The target was a GFA family protein from Alphaproteobacteria. Its site consisted largely of strands and adjoining loops, with many charged side chains and some hydrophobic ones.

Target sequence: MKGDLTGSCLCGAVRYTLRDGFRFRPYACHCTDCQTRTGSAFSEHMLFARQDLRIEGELDSGLYNQPSGAVSTIWGCARCKVRIFAESDQRDGFASLRCGTLDRSAEVVPAAHLWVSSKQAWLTLPDGVPALSEQPRT

Starting antibody Fv: VH: QVQLQESGPGLVAPSQSLSITCTVSGFSLTTSGVNWVRQPPGKGLEWLGMILSGGNTGYNSALKSRLSISKDNSKSQVFLKMNSLHTDDTARYYCARNYNIYMDYWGQGTTLTVSS VL: DIVLTQSPASLSASVGETVTITCRASGNAYDEVAWYQQKQGKSPQLLVYYADVLEDGVPSRFSGSGSGTQYSLKINSLQPEDFGSYYCQHRKGLRITFGGGTKLEIK

Here is the predicted structure of the unmutated complex.
Amino acid sequence: MKGDLTGSCLCGAVRYTLRDGFRFRPYACHCTDCQTRTGSAFSEHMLFARQDLRIEGELDSGLYNQPSGAVSTIWGCARCKVRIFAESDQRDGFASLRCGTLDRSAEVVPAAHLWVSSKQAWLTLPDGVPALSEQPRT
Amino acid sequence: QVQLQESGPGLVAPSQSLSITCTVSGFSLTTSGVNWVRQPPGKGLEWLGMILSGGNTGYNSALKSRLSISKDNSKSQVFLKMNSLHTDDTARYYCARNYNIYMDYWGQGTTLTVSS
Amino acid sequence: DIVLTQSPASLSASVGETVTITCRASGNAYDEVAWYQQKQGKSPQLLVYYADVLEDGVPSRFSGSGSGTQYSLKINSLQPEDFGSYYCQHRKGLRITFGGGTKLEIK
Repeated sequence: MKGDLTGSCLCGAVRYTLRDGFRFRPYACHCTDCQTRTGSAFSEHMLFARQDLRIEGELDSGLYNQPSGAVSTIWGCARCKVRIFAESDQRDGFASLRCGTLDRSAEVVPAAHLWVSSKQAWLTLPDGVPALSEQPRT
Repeated sequence: QVQLQESGPGLVAPSQSLSITCTVSGFSLTTSGVNWVRQPPGKGLEWLGMILSGGNTGYNSALKSRLSISKDNSKSQVFLKMNSLHTDDTARYYCARNYNIYMDYWGQGTTLTVSS
Repeated sequence: DIVLTQSPASLSASVGETVTITCRASGNAYDEVAWYQQKQGKSPQLLVYYADVLEDGVPSRFSGSGSGTQYSLKINSLQPEDFGSYYCQHRKGLRITFGGGTKLEIK
């Protein structure tokens, strides 16, 4: 996905612009924490340069301690609680966008699948897309 | 039109507690949070804390043990409480509407004097 | 927390001059810097947010700029109503920090 991107929470109280700039390609995370957070089989994220994000509306935050020891600050709409992005104290200058909030979310194609060791078994991943684990699969 | 108005006791003795009320109109406390900021005479602005529309709060770390911010959405009121007052708590106290991460509307402020 | 250092602390200028006030952040502020004007005896008023966006109704002689750790407020062609105090502000998490302020006085 290229160019300026826009998105919002569910209720419309929070809207954002992600200015064109350095971005990683989107990825899907199948870890059990992401399954719990979303109530779904996986979550979709895109890392982006923090300076490129501009937000309208009120955000609220919560803390999440990652298994690695990193602390993430999760930012969501203060009204409807839909998560917009997260920051990590161990990844300065970058943040993780929840791709489902993009206006163009239908164009998101994960370039990688992470934590496939905890992927829900019914889900078939595309051929030719990297599937990574924090631990080697035996 | 958005308005915020502070009301407080004006004069309080040291070691007592402060309660200041911010009454808002022109917006809902369910859609926007409120910040508290004070300004000692002749000095700069000092942020005290905030309450977000969903009720989550943040506080100035140096004052956190003495501060409590709460609200009543149905009365359109935000409350600042501060315990164990000192004379250096003498200041003008403002409430201001939170917009994004900035304060777009401010009350006129109310003066608190802490004196024997 | 990010500490904001404003300079100068005070400044004297004449009507018609151009002045610049600076705000240095102790870490990257990601353009999330606002500027407030406080006229004597009045409440602060928002001038600029996101480092360079003017609030509605603010005269175009005001402009903000900067990135990373260094930010500036510029006032072109000072008017009599521009004298007062100016504050920069940043938010990190659920905490807000103001700069120490700059007092702009008529010469």

All structures and binding effects were computed, not measured. Residues were numbered sequentially along each chain, not by an antibody scheme. Initially, the heavy chain faced target Glu58 and Asp60, while acidic light-chain residues paired with target Arg19, Arg50 and Arg54. Each mutant was compared with the parent sequence, meaning the best design up to that point, which was replaced only when a mutant scored above it.

The first mutant combined heavy-chain p.Leu52Arg with light-chain p.Tyr30Gln. The leucine, in CDR-H2, had rested against target Glu58 and Asp60. The tyrosine, in CDR-L1, had lain against target Arg50, Gln51 and Gly93, hydrogen-bonding to Asp92 and the Gly93 backbone. The mutant scored far below the parent sequence. It could not be placed reliably on the target; loss of the aromatic ring may have contributed, but the changes were not separated.

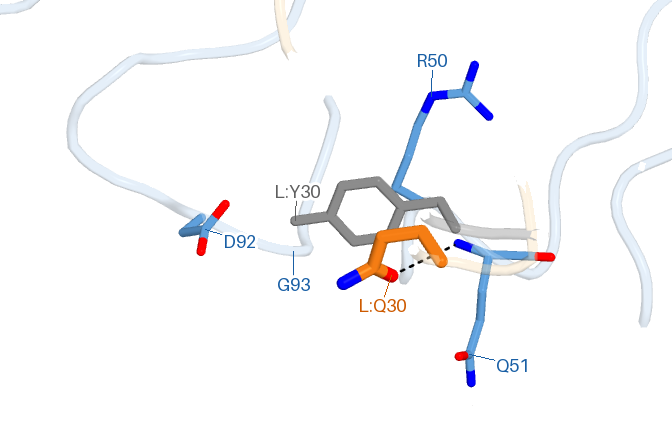
Light-chain p.Tyr30Gln beside target Arg50, Gln51, Asp92 and Gly93, with the old side chain gray, the new one orange and target residues blue. Here and below, any dashes link polar atoms that lie close in one sampled model; some don't hold up in repeat predictions, and the text doesn't count them.

Light-chain p.Tyr30Glu/p.Tyr50Asp replaced the same tyrosine along with one in CDR-L2 that had leaned on target Arg54 and hydrogen-bonded to Arg54 and Ile55. Predicted affinity was much lower, and no dependable binding arrangement emerged. Despite the nearby target arginines, added negative charge apparently could not substitute for the tyrosines.

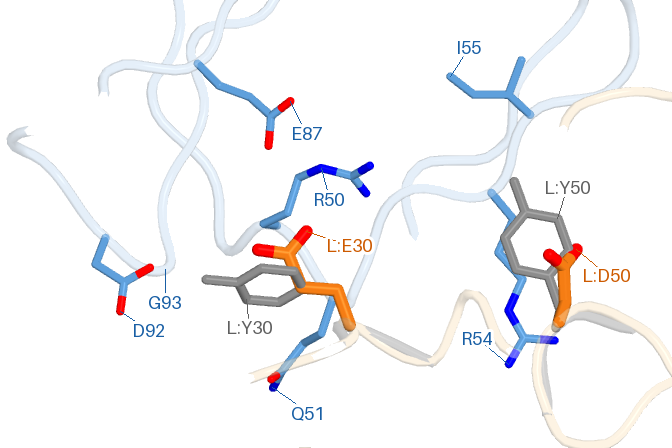
Light-chain p.Tyr30Glu/p.Tyr50Asp overlaid on the parent pose, near target Arg50, Arg54, Ile55 and Asp92.

Light-chain p.Gly93Ile added a side chain in CDR-L3, where the glycine had only grazed target Trp75. The predicted effect was negative. The isoleucine reached target Thr73, but CDR-H2 contacts shifted: heavy-chain Leu52 left target Glu58 and Asp60 for Trp75, and heavy-chain Ser53 lost its backbone hydrogen bond to target Glu58. New bonds from heavy-chain Ser53 and Gly54 to target Asp60 seemingly did not compensate.

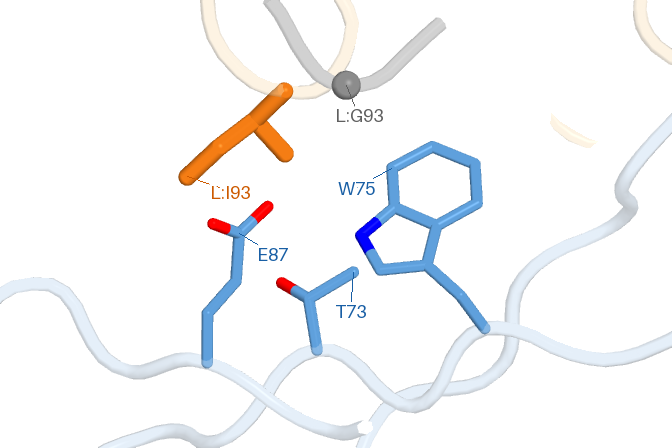
Light-chain p.Gly93Ile with target Thr73, Trp75 and Glu87.

Heavy-chain p.Gly33His altered a CDR-H1 residue whose backbone had hydrogen-bonded to target Glu58. The calculation strongly disfavored it and left the complex unresolved. A bulky ring may have kept the backbone from approaching the carboxylate.

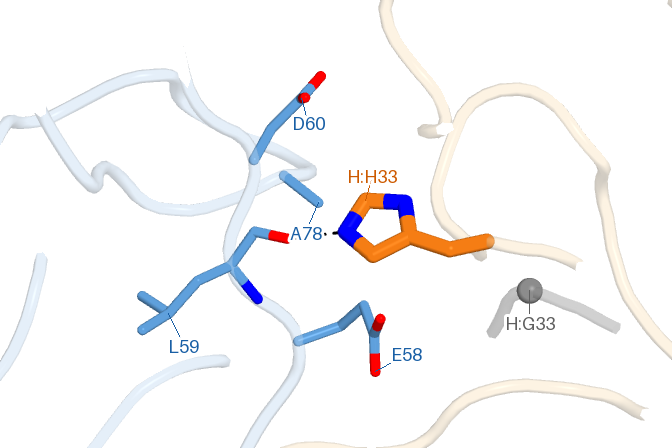
Heavy-chain p.Gly33His with target Glu58, Leu59, Asp60 and Ala78.

In light-chain p.Asp31Trp/p.Tyr50Trp, tryptophans replaced an aspartate salt-bridged to target Arg19 and Arg54 and the tyrosine beside target Arg54 and Ile55. The pair was predicted to weaken binding greatly. New contacts could not be assigned, though lost charge pairing and crowding around target Arg54 were both plausible causes.

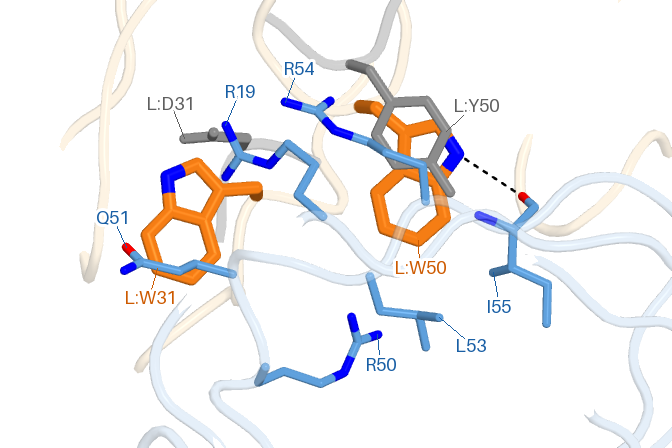
Light-chain p.Asp31Trp/p.Tyr50Trp near target Arg19, Arg50, Arg54 and Ile55.

Heavy-chain p.Ser53Tyr enlarged a CDR-H2 residue that had hydrogen-bonded to target Glu58 through both backbone and side chain. This mutant scored far below the parent sequence, with no trustworthy placement. Tyrosine retained a hydroxyl, but probably held it too far out for a position so close to the target.

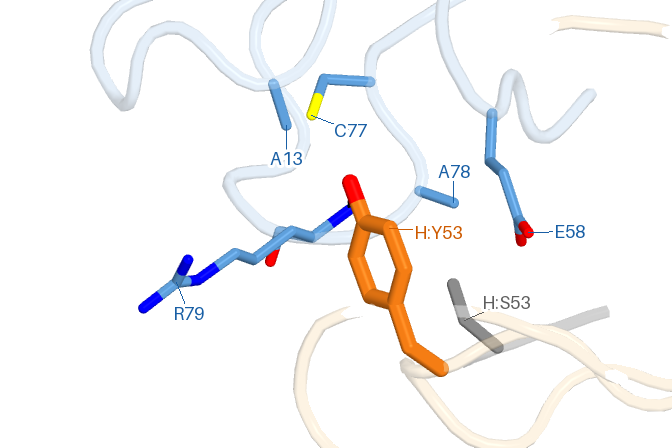
Heavy-chain p.Ser53Tyr near target Glu58, Cys77, Ala78 and Arg79.

Heavy-chain p.Asn56Asp/p.Asn98Asp changed a CDR-H2 asparagine hydrogen-bonded to target Asp60 and the Ser61 backbone, and a CDR-H3 asparagine bonded to target Glu58. The predicted effect was strongly negative, and the binding geometry was uncertain. Exchanging hydrogen-bond donors for carboxylates likely brought repulsion from this acidic stretch, even with little change in shape.

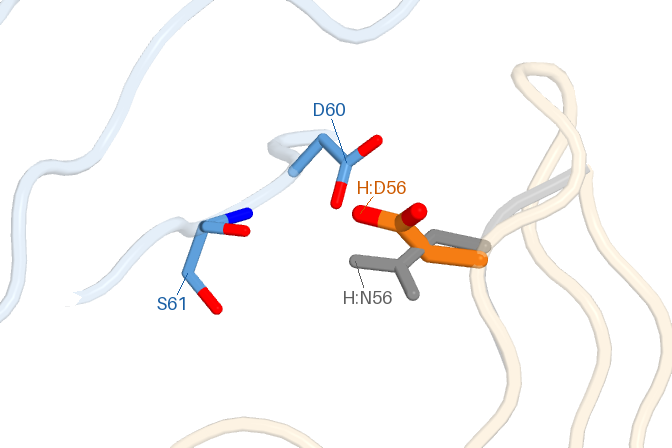
Heavy-chain p.Asn56Asp overlaid on the parent pose, beside target Asp60 and Ser61.

Heavy-chain p.Gly33Glu again replaced the glycine whose backbone had bonded to target Glu58. Predicted affinity was far lower, and the Fv found no convincing position. Repulsion was possible, but the similar result with histidine suggested a shared cause, too little room for a large side chain.

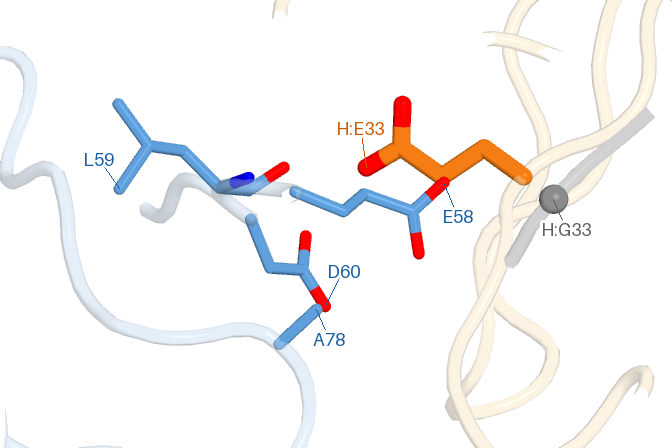
Heavy-chain p.Gly33Glu overlaid on the parent pose, with target Glu58, Leu59, Asp60 and Ala78.

Heavy-chain p.Leu52Gln put an amide where leucine had touched target Glu58 and Asp60. It was predicted to strengthen binding and entered the parent sequence. The glutamine lay against target Asp60 and Ser61, hydrogen-bonding to the latter's backbone and side chain. Heavy-chain Ser53 switched its bonding from target Glu58 to Asp60, which also gained heavy-chain Gly54 as a partner while losing its bond to heavy-chain Asn56. Heavy-chain Tyr99 bonded to the target Gly57 backbone. A neutral amide probably suited this polar surface better than leucine did; arginine had been tested only alongside another change.

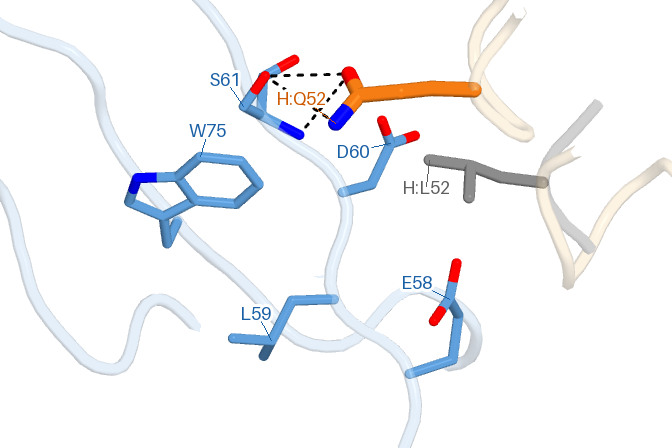
Heavy-chain p.Leu52Gln near target Glu58, Asp60, Ser61 and Trp75.

Heavy-chain p.Gly54Asp was paired with light-chain p.Glu32Gly. The glycine backbone had bonded to target Asp60, and the CDR-L1 glutamate had formed a salt bridge with target Arg50. The mutant was strongly disfavored by the calculation, which yielded no reliable complex. An acid placed beside target Asp60, the removed salt bridge, or both could have been responsible.

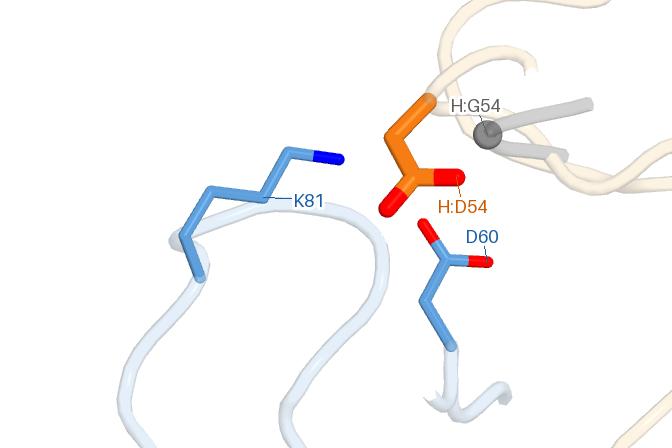
Heavy-chain p.Gly54Asp with target Asp60 and Lys81.

Heavy-chain p.Ser32Lys came with light-chain p.Tyr49Pro. The CDR-H1 serine had only brushed target Glu58, whereas the framework tyrosine had hydrogen-bonded to target Glu56. The mutant scored far below the parent sequence, and its contacts could not be established. Proline removed the hydroxyl and may have distorted the approach to CDR-L2, although the lysine could also have contributed.

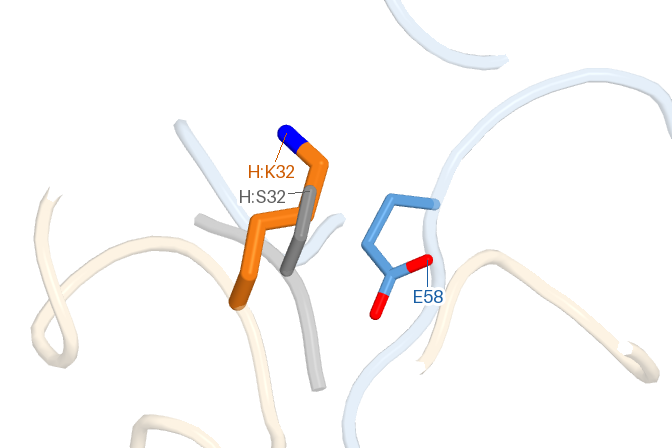
Heavy-chain p.Ser32Lys beside target Glu58.

Heavy-chain p.Asn56Phe and light-chain p.Tyr30Phe replaced an asparagine bonded to the target Ser61 backbone and the tyrosine bonded to target Asp92 and Gly93. Together they were predicted to weaken binding sharply. Heavy-chain Phe56 met target Leu63, and light-chain Phe30 stayed against target Arg50, Gln51 and Gly93, but the hydrogen bonds at both positions disappeared. Packing apparently did not make up for the polar contacts, though each position's share was unknown.

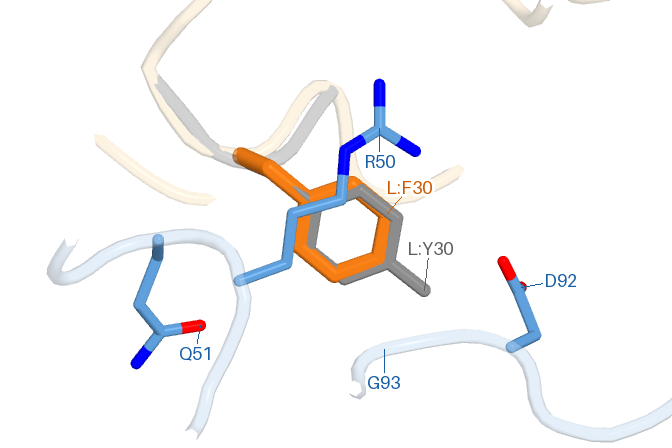
Light-chain p.Tyr30Phe with target Arg50, Gln51, Asp92 and Gly93.

Heavy-chain p.Tyr102Arg, in CDR-H3, was combined with light-chain p.Gly93Ile. The old residues had made only marginal contact with target Glu56 and Trp75, respectively. Predicted affinity was higher, and both changes were carried forward. The arginine formed a salt bridge with target Glu56, and the isoleucine again met target Thr73. Heavy-chain Ser53 gained a backbone bond to target Asp60, while light-chain Tyr50 lost its packing against target Ile55. The salt bridge offered a plausible explanation, but the isoleucine, disfavored alone earlier, now sat in a different parent sequence, so neither change could be credited separately.

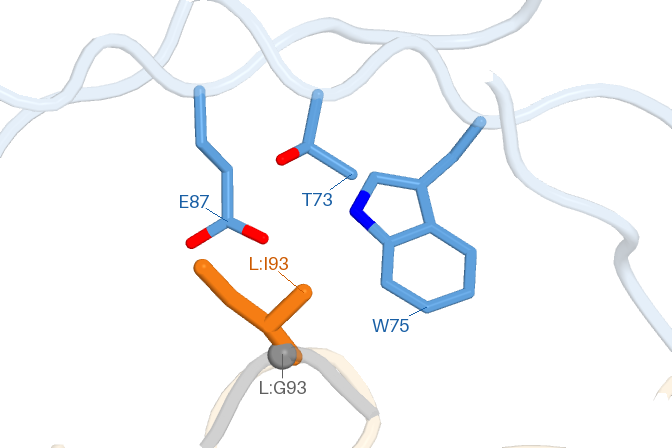
Light-chain p.Gly93Ile beside target Thr73, Trp75 and Glu87.

Heavy-chain p.Asn100Tyr accompanied light-chain p.Ala29Leu. The CDR-H3 asparagine had bonded to the target Ile55 backbone and, through its own backbone, to target Glu58; the CDR-L1 alanine had lacked any persistent target contact. The predicted effect was positive, and both changes joined the parent sequence. The tyrosine kept the backbone bond to target Glu58 and settled against Ile55, Leu59, Trp75 and Phe85, while the leucine made no lasting contact. Heavy-chain Asn98 gained packing against target Glu58, light-chain Tyr50 regained it against target Ile55, and light-chain Arg91 came near the like-charged target Arg50. Covering the hydrophobic patch was the likely benefit, although an indirect effect of the leucine was not excluded.

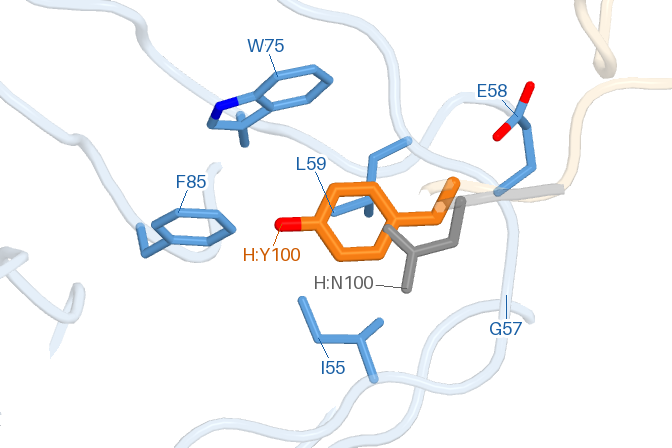
Heavy-chain p.Asn100Tyr near target Ile55, Glu58, Leu59, Trp75 and Phe85.

Heavy-chain p.Ser32Ala removed the hydroxyl of the serine that had skimmed target Glu58. The predicted effect was about neutral, and the parent sequence was retained. Alanine made similarly faint contact, suggesting that the hydroxyl contributed little.

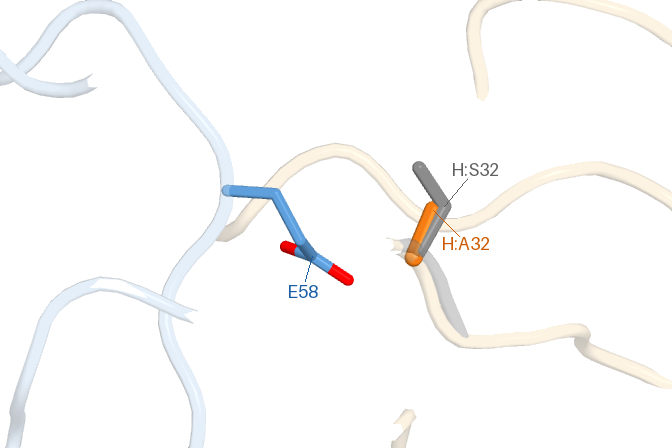
Heavy-chain p.Ser32Ala beside target Glu58.

The best design carried heavy-chain p.Leu52Gln/p.Asn100Tyr/p.Tyr102Arg and light-chain p.Ala29Leu/p.Gly93Ile. It scored far above the starting design, and its interface was predicted with confidence.

Final sequence: VH: QVQLQESGPGLVAPSQSLSITCTVSGFSLTTSGVNWVRQPPGKGLEWLGMIQSGGNTGYNSALKSRLSISKDNSKSQVFLKMNSLHTDDTARYYCARNYYIRMDYWGQGTTLTVSS VL: DIVLTQSPASLSASVGETVTITCRASGNLYDEVAWYQQKQGKSPQLLVYYADVLEDGVPSRFSGSGSGTQYSLKINSLQPEDFGSYYCQHRKILRITFGGGTKLEIK

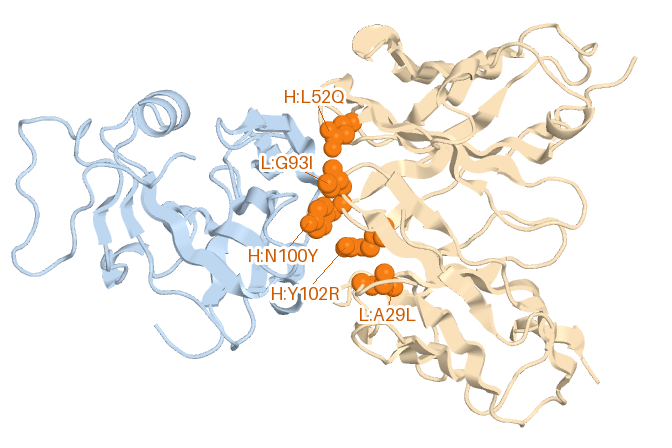
The whole final complex, with the target pale blue, the binder pale orange and side chains that differ from the start as orange spheres.

Overall, the predictions favored a binder that met the acidic stretch from target Glu56 to Asp60 with hydrogen-bond donors and a positive charge. On the heavy chain, this meant small residues at Gly33, Ser53 and Gly54, neutral amides at Gln52, Asn56 and Asn98, and Arg102 opposite target Glu56. The favored design also set aromatic heavy-chain Tyr100 against target Ile55, Leu59, Trp75 and Phe85. On the light chain, it kept acidic Asp31, Glu32 and Asp52 facing the target arginines, with Tyr30, Tyr49 and Tyr50 supplying both packing and hydrogen bonds. The calculation disfavored large side chains at heavy-chain positions 33 and 53. On the evidence of paired changes only, it also disfavored placing acids beside target Glu58 and Asp60, removing the light-chain salt bridges, and replacing those light-chain tyrosines.